The target is a cytochrome c domain-containing protein from Hyphomicrobiales: MRIKAVFASLALGSALVAGSAAMAAEGPYTQAQLDKGKSEYNGACRQCHAKEGAGALGPALKGDAFLKVFGGKPVAELRDYIHTNMPQNAPGSLTEDQLNVLTAYILSLNGFTPGQTEMSADSAKGAQLTP

Starting nanobody, numbered sequentially along the chain: EVQLVESGGGLVQPGGSLTLSCAASGSISNIYYMAWYRQAPGKKRELVAGITYTDRIIYMDSVKGRFTISRDNAKNSVYLQMNSLRAEDTAVYYCTANVPNPRFFFFKAYWGQGTLVTVSS

A model of the two together, with the target as the first chain:
């Protein structure tokens, strides 16, 4: 009876943490990075990918087709893809800070919320793109 | 493979007009969109206008009302009608065609060699 009560207490604590996963996944980026990423996106990316990544000339940056490619993989795969391939007119031209904040913004379009971890090349490797 | 052949660049006075053409050939049945980019000296290459296979059209703000993009599917060509040209429109203009692949975010972009537009008084 006490052992089950102790497990019930641990499960209750774990259930509270798991409740965050049911609502939204915490992303490896801060609110400041998200805010900068929205600004950078609207300045450089929206022409092709439309408002809030809805897709226009370029593909949508959210939803089932996006997650089929990047879902369940390290966030670093998305970040590296952006670095290597985008913007299409000047691939590889984004700075590290631009990569970080743009990756944060794209994650936010896909069910992630900001947290305490800064987006970086290293933190992107340690995080899974699992909304 | 997609090959793009651009034409129509030249020297024009302010207020003048030019029509740029870009003909696509090769494996063109899967082109998702075609667009014009331009690059002025010391500047980044920037999108000017684009048109999708569903006729969705986008212009950069500074050319709206002056430039018109159009497509002729029979000729596999896109055109950029440039009116009321200004000195700041001086640039090399590049045509691009974008072909999607089985991976949604990996697509192949093909570029023309560019055509020079000079607007000078």
């Amino acid at each position: 009876m006490r052992i089950k009560a102790v497990f019930a207490s641990l499960a209750l604590g774990s259930a509270l943490v798991a409740g965050s996963a049911a609502m939204a996944a915490e992303g490896p980026y801060t609110q400041a990075q998200l805010d900068k990423g929205k600004s950078e996106y609207n300045g450089a990316c929206r022409q092709c990918h439309a408002k809030e990544g809805a897709g226009a000339l370029g593909p949508a940056l959210k939803g089932d087709a996006f997650l089929k490619v990047f879902g369940g993989k390290p966030v670093a795969e998305l970040r590296d893809y952006i670095h290597t391939n985008m913007p299409q007119n000047a691939p590889g031209s984004l700075t590290e800070d631009q990569l970080n904040v743009l990756t944060a913004y794209i994650l936010s379009l896909n069910g992630f919320t900001p947290g305490q971890t800064e987006m970086s090349a290293d933190s992107a490797k340690g995080a899974q793109l699992t909304p | 493979e997609v090959q793009l052949v651009e034409s129509g660049g030249g020297l024009v006075q302010p207020g003048g007009s030019l029509t740029l053409s870009c003909a696509a050939s090769g494996s063109i049945s899967n082109i998702y969109y075609m667009a014009w980019y331009r690059q002025a000296p010391g500047k980044k290459r920037e999108l000017v206008a684009g048109i999708t296979y569903t006729d969705r059209i986008i212009y950069m703000d500074s050319v709206k009302g002056r430039f018109t993009i159009s497509r002729d599917n029979a000729k596999n060509s896109v055109y950029l009608q440039m009116n009321s040209l200004r000195a700041e429109d001086t640039a090399v203009y590049y045509c691009t065609a974008n072909v999607p692949n089985p991976r949604f975010f990996f697509f192949k972009a093909y570029w023309g060699q560019g055509t020079l537009v000079t607007v000078s008084s």

All structures here, and all gains or losses in binding, are computed rather than measured.

Q: Binder Phe104 has no steady contact, Phe105 lies against target Pro59, Ala60, Leu61, Phe66, Val69, Phe70 and Tyr81, and Phe106 meets that tyrosine. Is p.Phe104Thr + p.Phe105Gly + p.Phe106Leu predicted to bind more tightly or more loosely?

A: Far more tightly in the model, so it becomes the parent sequence for subsequent mutations. The pose shifts: Thr104 and Gly105 graze target Val69, Leu106 covers target Val69, Phe70 and Tyr81, and binder Phe107 takes over backbone hydrogen bonding to the tyrosine. A slimmer CDR3 may fit this helical surface better.

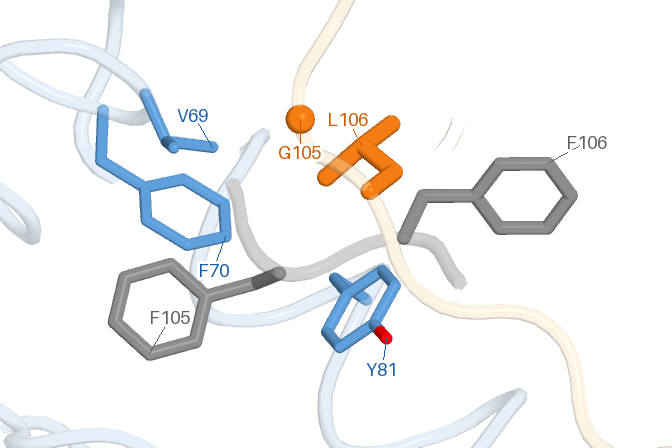
p.Phe105Gly + p.Phe106Leu, with old side chains (gray) overlaid on the new pose (orange) beside target Val69, Phe70 and Tyr81 (blue). Dashes in these pictures mark polar contacts in a single prediction; a bond that most other predictions lack is treated as absent in the text.

Q: Binder Tyr33 contacts target Leu57 and hydrogen-bonds to target Gln88, while binder Ile58 and Gly105 make glancing contacts. Is p.Tyr33Asn + p.Ile58Leu + p.Gly105Ile a stronger predicted binder?

A: No, it is predicted to be far weaker. Asn33 bonds to target Leu57's backbone, and Leu58 and Ile105 both find contacts. Losing the hydrogen bonds from binder positions 33 and 107 to target Gln88 and Tyr81 may outweigh this.

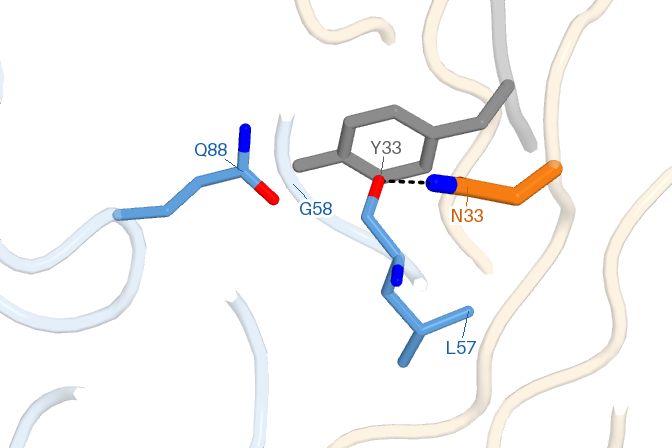
p.Tyr33Asn beside target Leu57, Gly58 and Gln88.

Q: Binder Phe107 rests on target Pro59. Would p.Tyr33Phe + p.Gly105Phe + p.Phe107His loosen the modelled grip?

A: No, the computed grip is about the same, and the parent sequence stays. His107 preserves its predecessor's contacts, Phe105 only grazes target Val69, and Phe33 still meets target Leu57. Phe33 cannot hydrogen-bond to target Gln88, but binder Thr96 now does, perhaps compensating.

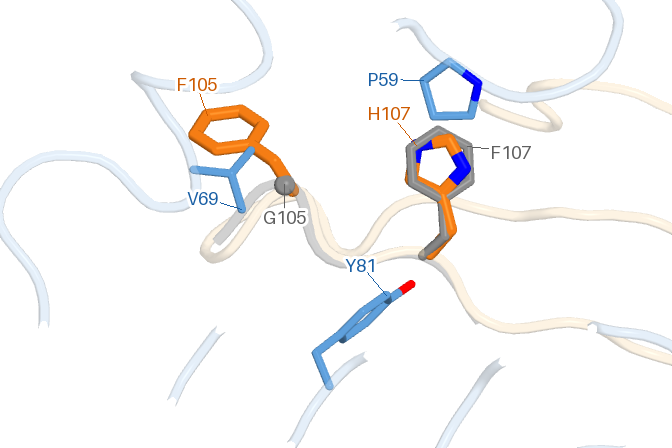
p.Gly105Phe + p.Phe107His beside target Pro59, Val69 and Tyr81.

Q: Binder Arg56 leans on target Ala56, which binder Ile58 brushes. True or false: p.Arg56Tyr + p.Ile58Asn + p.Phe107Tyr is predicted to outperform the parent sequence.

A: False, it is predicted to fall far short. No reliable pose emerges, so contacts cannot explain why.

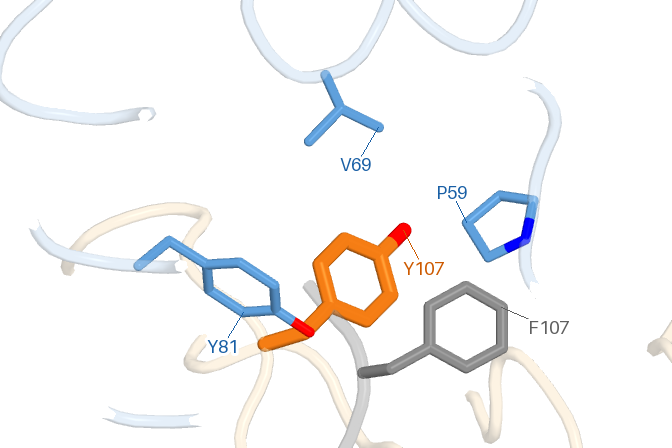
p.Phe107Tyr beside target Pro59, Val69 and Tyr81.

Q: Binder Asn98 hydrogen-bonds to target Gln88, and binder Leu106 covers the helical patch. Does p.Arg56Trp + p.Asn98Tyr + p.Leu106Trp gain or lose predicted affinity?

A: Predicted affinity drops sharply. The pose is uncertain, though three larger aromatics may be hard to accommodate.

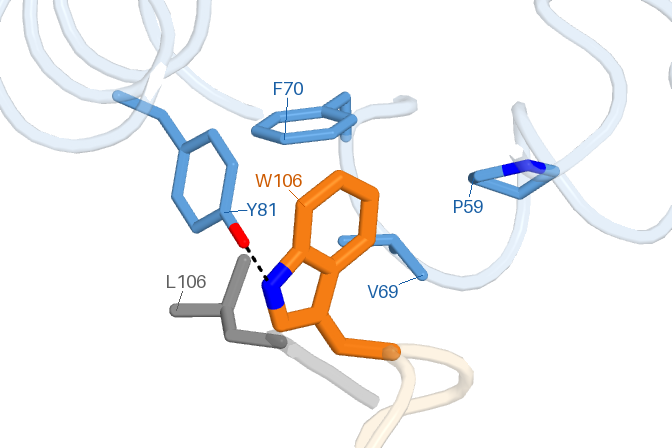
p.Leu106Trp beside target Val69, Phe70 and Tyr81.

Q: Binder Ile58 skims target Gln47, Ala56 and Leu57, and binder Gly105 skims target Val69. Would p.Ile58Phe + p.Asn98Gly + p.Gly105Lys strengthen modelled binding?

A: No, modelled binding weakens greatly, with no dependable pose. Gly98 lacks a side chain to offer target Gln88, which may contribute.

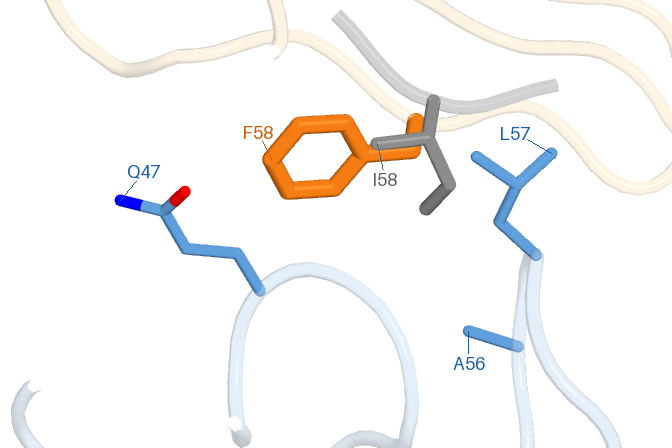
p.Ile58Phe beside target Gln47, Ala56 and Leu57.

Q: Binder Tyr32 brushes target Leu57, Gly58 and Pro59, and binder Thr104 brushes target Val69. Is p.Tyr32Asn + p.Arg56Trp + p.Thr104Tyr expected to bind more tightly or more loosely?

A: Much more loosely, by prediction. Its placement is unresolved, leaving the cause open.

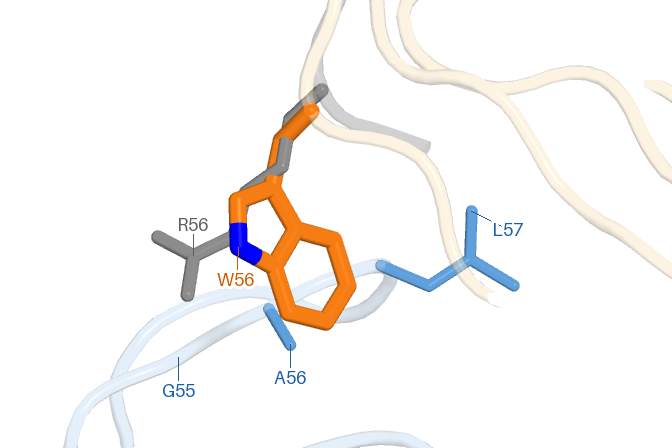
p.Arg56Trp, overlaid on the earlier pose, beside target Gly55, Ala56 and Leu57.

Q: Binder Tyr33 and Thr52 both press on target Leu57. Is p.Tyr33Ile + p.Thr52Ile + p.Asn98Gln a stronger binder in the model?

A: No, it is modelled as far weaker, without a trustworthy pose. Altering both Tyr33 and Asn98 may disturb hydrogen bonding to target Gln88.

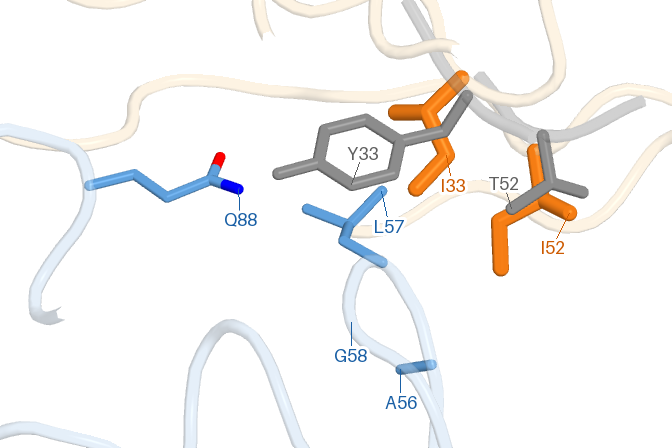
p.Tyr33Ile + p.Thr52Ile beside target Leu57 and Gln88.

Q: Binder Ile51, like Tyr32, lightly touches target Leu57. Would p.Tyr32Trp + p.Ile51Thr + p.Asn98Ser be expected to lose grip?

A: Yes, its predicted grip loosens greatly. Ser98 might be too short to reach target Gln88, but the pose is too uncertain to tell.

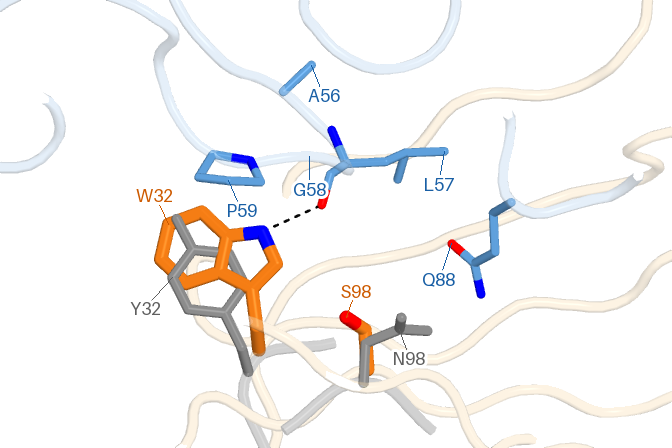
p.Tyr32Trp + p.Asn98Ser beside target Leu57, Pro59 and Gln88.

Q: Binder Tyr33 spans target Leu57 and Gln88, binder Met34 grazes that leucine, and binder Arg56 meets target Ala56. True or false: p.Tyr33Ser + p.Met34Ile + p.Arg56Lys is predicted to outperform the parent sequence.

A: True, by a wide computed margin, and it becomes the parent sequence. Ser33 bonds to target Leu57's backbone, while Ile34 and Lys56 make little or no contact. Binder Tyr32 now bonds to target Ala56's backbone and settles against target Leu57 and Gly58. The small serine may let CDR1 hug this loop, though its effect is not isolated.

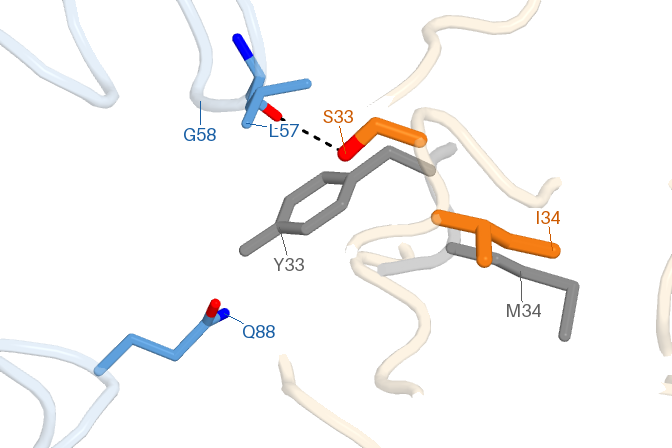
p.Tyr33Ser + p.Met34Ile beside target Leu57, Gly58 and Gln88.

Q: Binder Ile58 now sits against target Ala56 and Leu57, while binder Asn98 and Phe107 retain their partners. Does p.Ile58Leu + p.Asn98Asp + p.Phe107Tyr gain or lose computed affinity?

A: Computed affinity falls steeply. Asp98 and Tyr107 preserve the existing contacts, but Leu58 leaves target Ala56, and binder Ser33 loses its packing against target Leu57. Poorer loop contact or aspartate's added charge could be responsible.

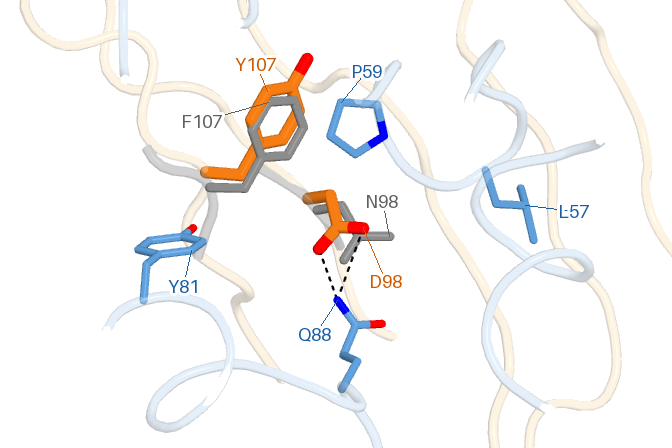
p.Asn98Asp + p.Phe107Tyr beside target Pro59, Tyr81 and Gln88.

Q: Binder Gly105 and Leu106 face the helical patch, and binder Ala109 contacts target Gln88. Would p.Gly105Gln + p.Leu106Ser + p.Ala109Leu strengthen predicted binding?

A: No, predicted binding weakens. Gln105 reaches target Val69, but Ser106 retains only target Tyr81. Leu109 still contacts target Gln88, which loses binder Tyr37's hydrogen bond and binder Trp111's packing. These losses seem to outweigh new contacts elsewhere.

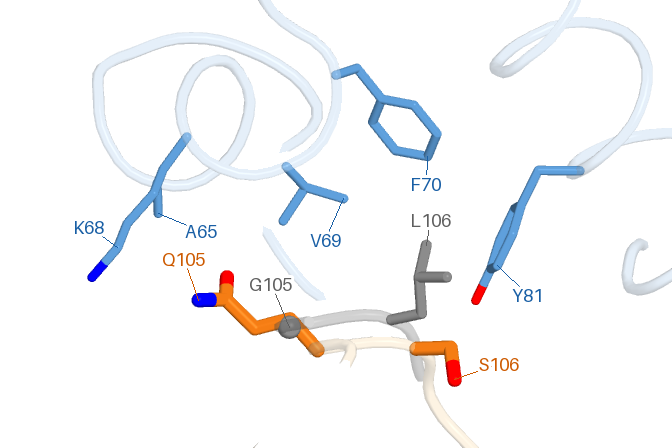
p.Gly105Gln + p.Leu106Ser beside target Val69, Phe70 and Tyr81.

Q: Binder Tyr32 holds the target's Leu57 loop, which binder Gly50 and Lys56 merely skim. Is p.Tyr32Leu + p.Gly50Leu + p.Lys56Leu predicted to bind more tightly or more loosely?

A: Far more loosely in the model, with no convincing pose. Leucine cannot supply tyrosine's hydroxyl and may crowd position 50.

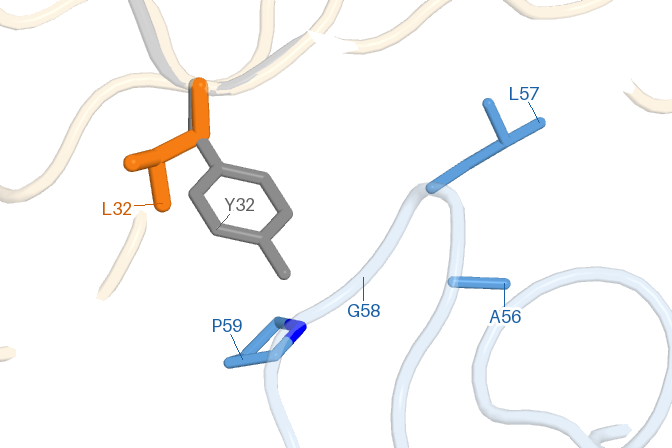
p.Tyr32Leu, overlaid on the earlier pose, beside target Ala56 through Pro59.

Q: Binder Tyr32, Gly50 and Ile58 all border target Leu57. Is p.Tyr32Phe + p.Gly50Pro + p.Ile58Gln a stronger predicted binder?

A: No, it is predicted to be much weaker. Phe32 and Pro50 contact the loop, but the bond to target Ala56 disappears, Gln58 only brushes target Gln47, and binder Thr52 and Met60 lose contacts. The added packing apparently cannot compensate.

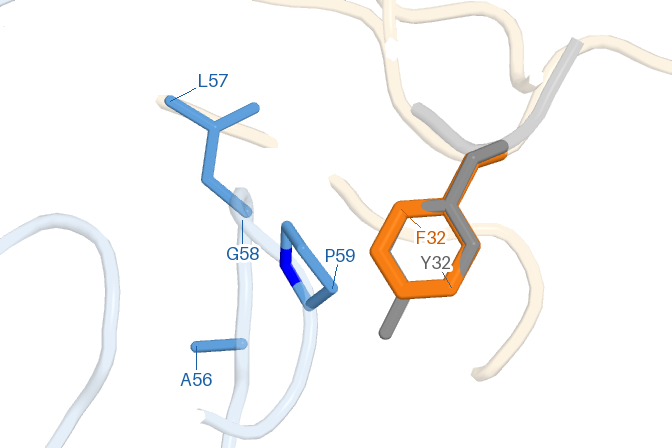
p.Tyr32Phe beside target Ala56 through Pro59.

Q: Binder Tyr32 and Ile58 also engage target Ala56. Would p.Tyr32Trp + p.Gly50Val + p.Ile58Leu loosen the computed grip?

A: Yes, the computed grip slackens greatly. Crowding around the loop is plausible, but no reliable pose confirms it.

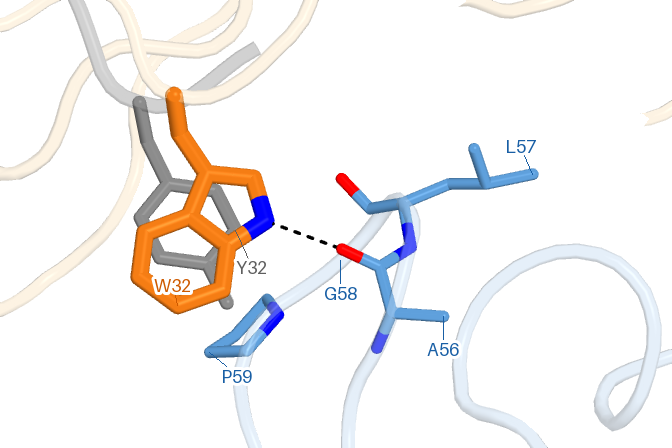
p.Tyr32Trp beside target Ala56 through Pro59.

Q: In CDR2, binder Gly50, Thr52 and Ile58 flank target Leu57. True or false: p.Gly50Trp + p.Thr52Tyr + p.Ile58Trp is expected to outperform the parent sequence.

A: False, it is expected to trail far behind. The pose shifts, with Trp50 meeting the loop and bonding to target Gln47's backbone. Tyr52 moves to target Ala56, and Trp58 only grazes target Gln47. The large rings probably displace the binder.

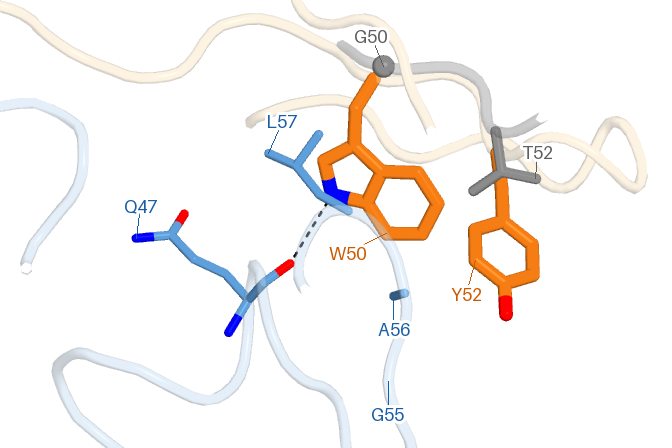
p.Gly50Trp + p.Thr52Tyr beside target Gln47, Ala56 and Leu57.

Q: Binder Ser33 bonds to target Leu57, which binder Ile51 skims, and binder Thr96 brushes target Gln88. Does p.Ser33Lys + p.Ile51Val + p.Thr96Ser gain or lose predicted affinity?

A: It loses substantial predicted affinity. Lys33 and Ser96 both hydrogen-bond to target Gln88, but the bond to target Leu57's backbone goes, and binder Tyr32 and Ile58 lose some loop packing. A close loop fit seems to matter more.

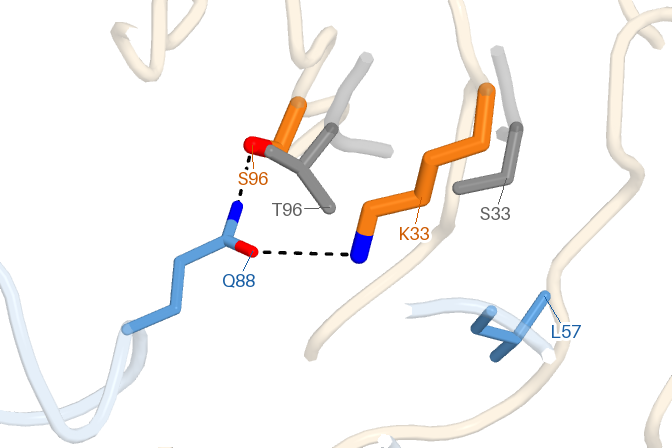
p.Ser33Lys + p.Thr96Ser beside target Leu57 and Gln88.

Q: Binder Gly50 and Lys56 skim the loop, while binder Leu106 covers target Val69, Phe70 and Tyr81. Would p.Gly50Ala + p.Lys56Leu + p.Leu106Trp strengthen modelled binding?

A: No, modelled binding weakens sharply. All three gain contact, with Trp106 adding target Pro59, Leu61 and Phe66, yet binder Tyr32, Ser33 and Thr52 lose loop packing. Extra bulk may push them out of place.

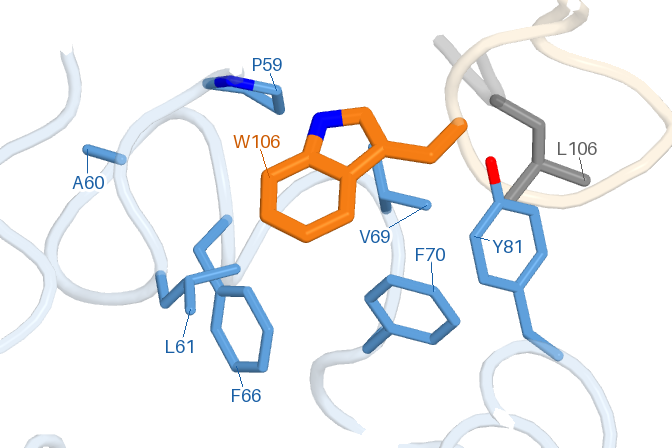
p.Leu106Trp beside target Pro59, Leu61, Phe66 and Tyr81.

The best design overall, predicted to bind far better than the start, carries p.Tyr33Ser + p.Met34Ile + p.Arg56Lys + p.Phe104Thr + p.Phe105Gly + p.Phe106Leu.

Its sequence: EVQLVESGGGLVQPGGSLTLSCAASGSISNIYSIAWYRQAPGKKRELVAGITYTDKIIYMDSVKGRFTISRDNAKNSVYLQMNSLRAEDTAVYYCTANVPNPRTGLFKAYWGQGTLVTVSS

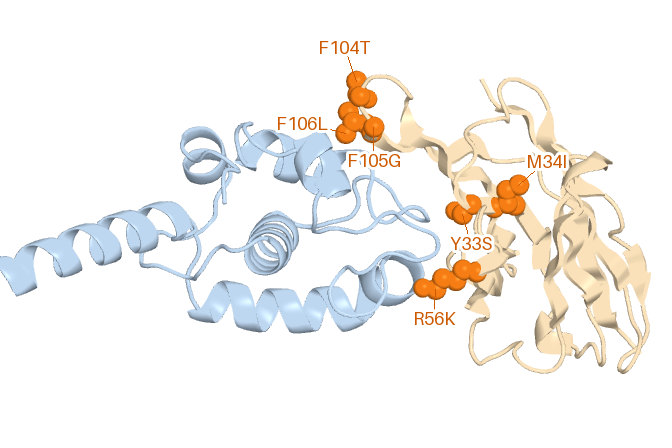
The final complex, with the target pale blue, the binder pale orange and changed side chains as orange spheres.

Q: What does this target want from a binder?

A: The predictions favor a close fit around the target's Leu57 loop, with binder Tyr32 and a small, polar Ser33 bonding to its backbone and binder Leu47, Thr52 and Ile58 surrounding the leucine. Target Val69, Phe70 and Tyr81 suit a medium hydrophobic residue such as binder Leu106, followed by a ring at 107 against target Pro59. Target Gln88 takes hydrogen bonds from binder Tyr37 and Asn98, with binder Ala109 and Trp111 alongside.

The predictions discourage enlarging binder Gly50, replacing binder Tyr32, Ile58 or Asn98, and adding contacts at the loop's expense. Because the mutations come in groups, these are patterns across designs rather than proven single-residue effects.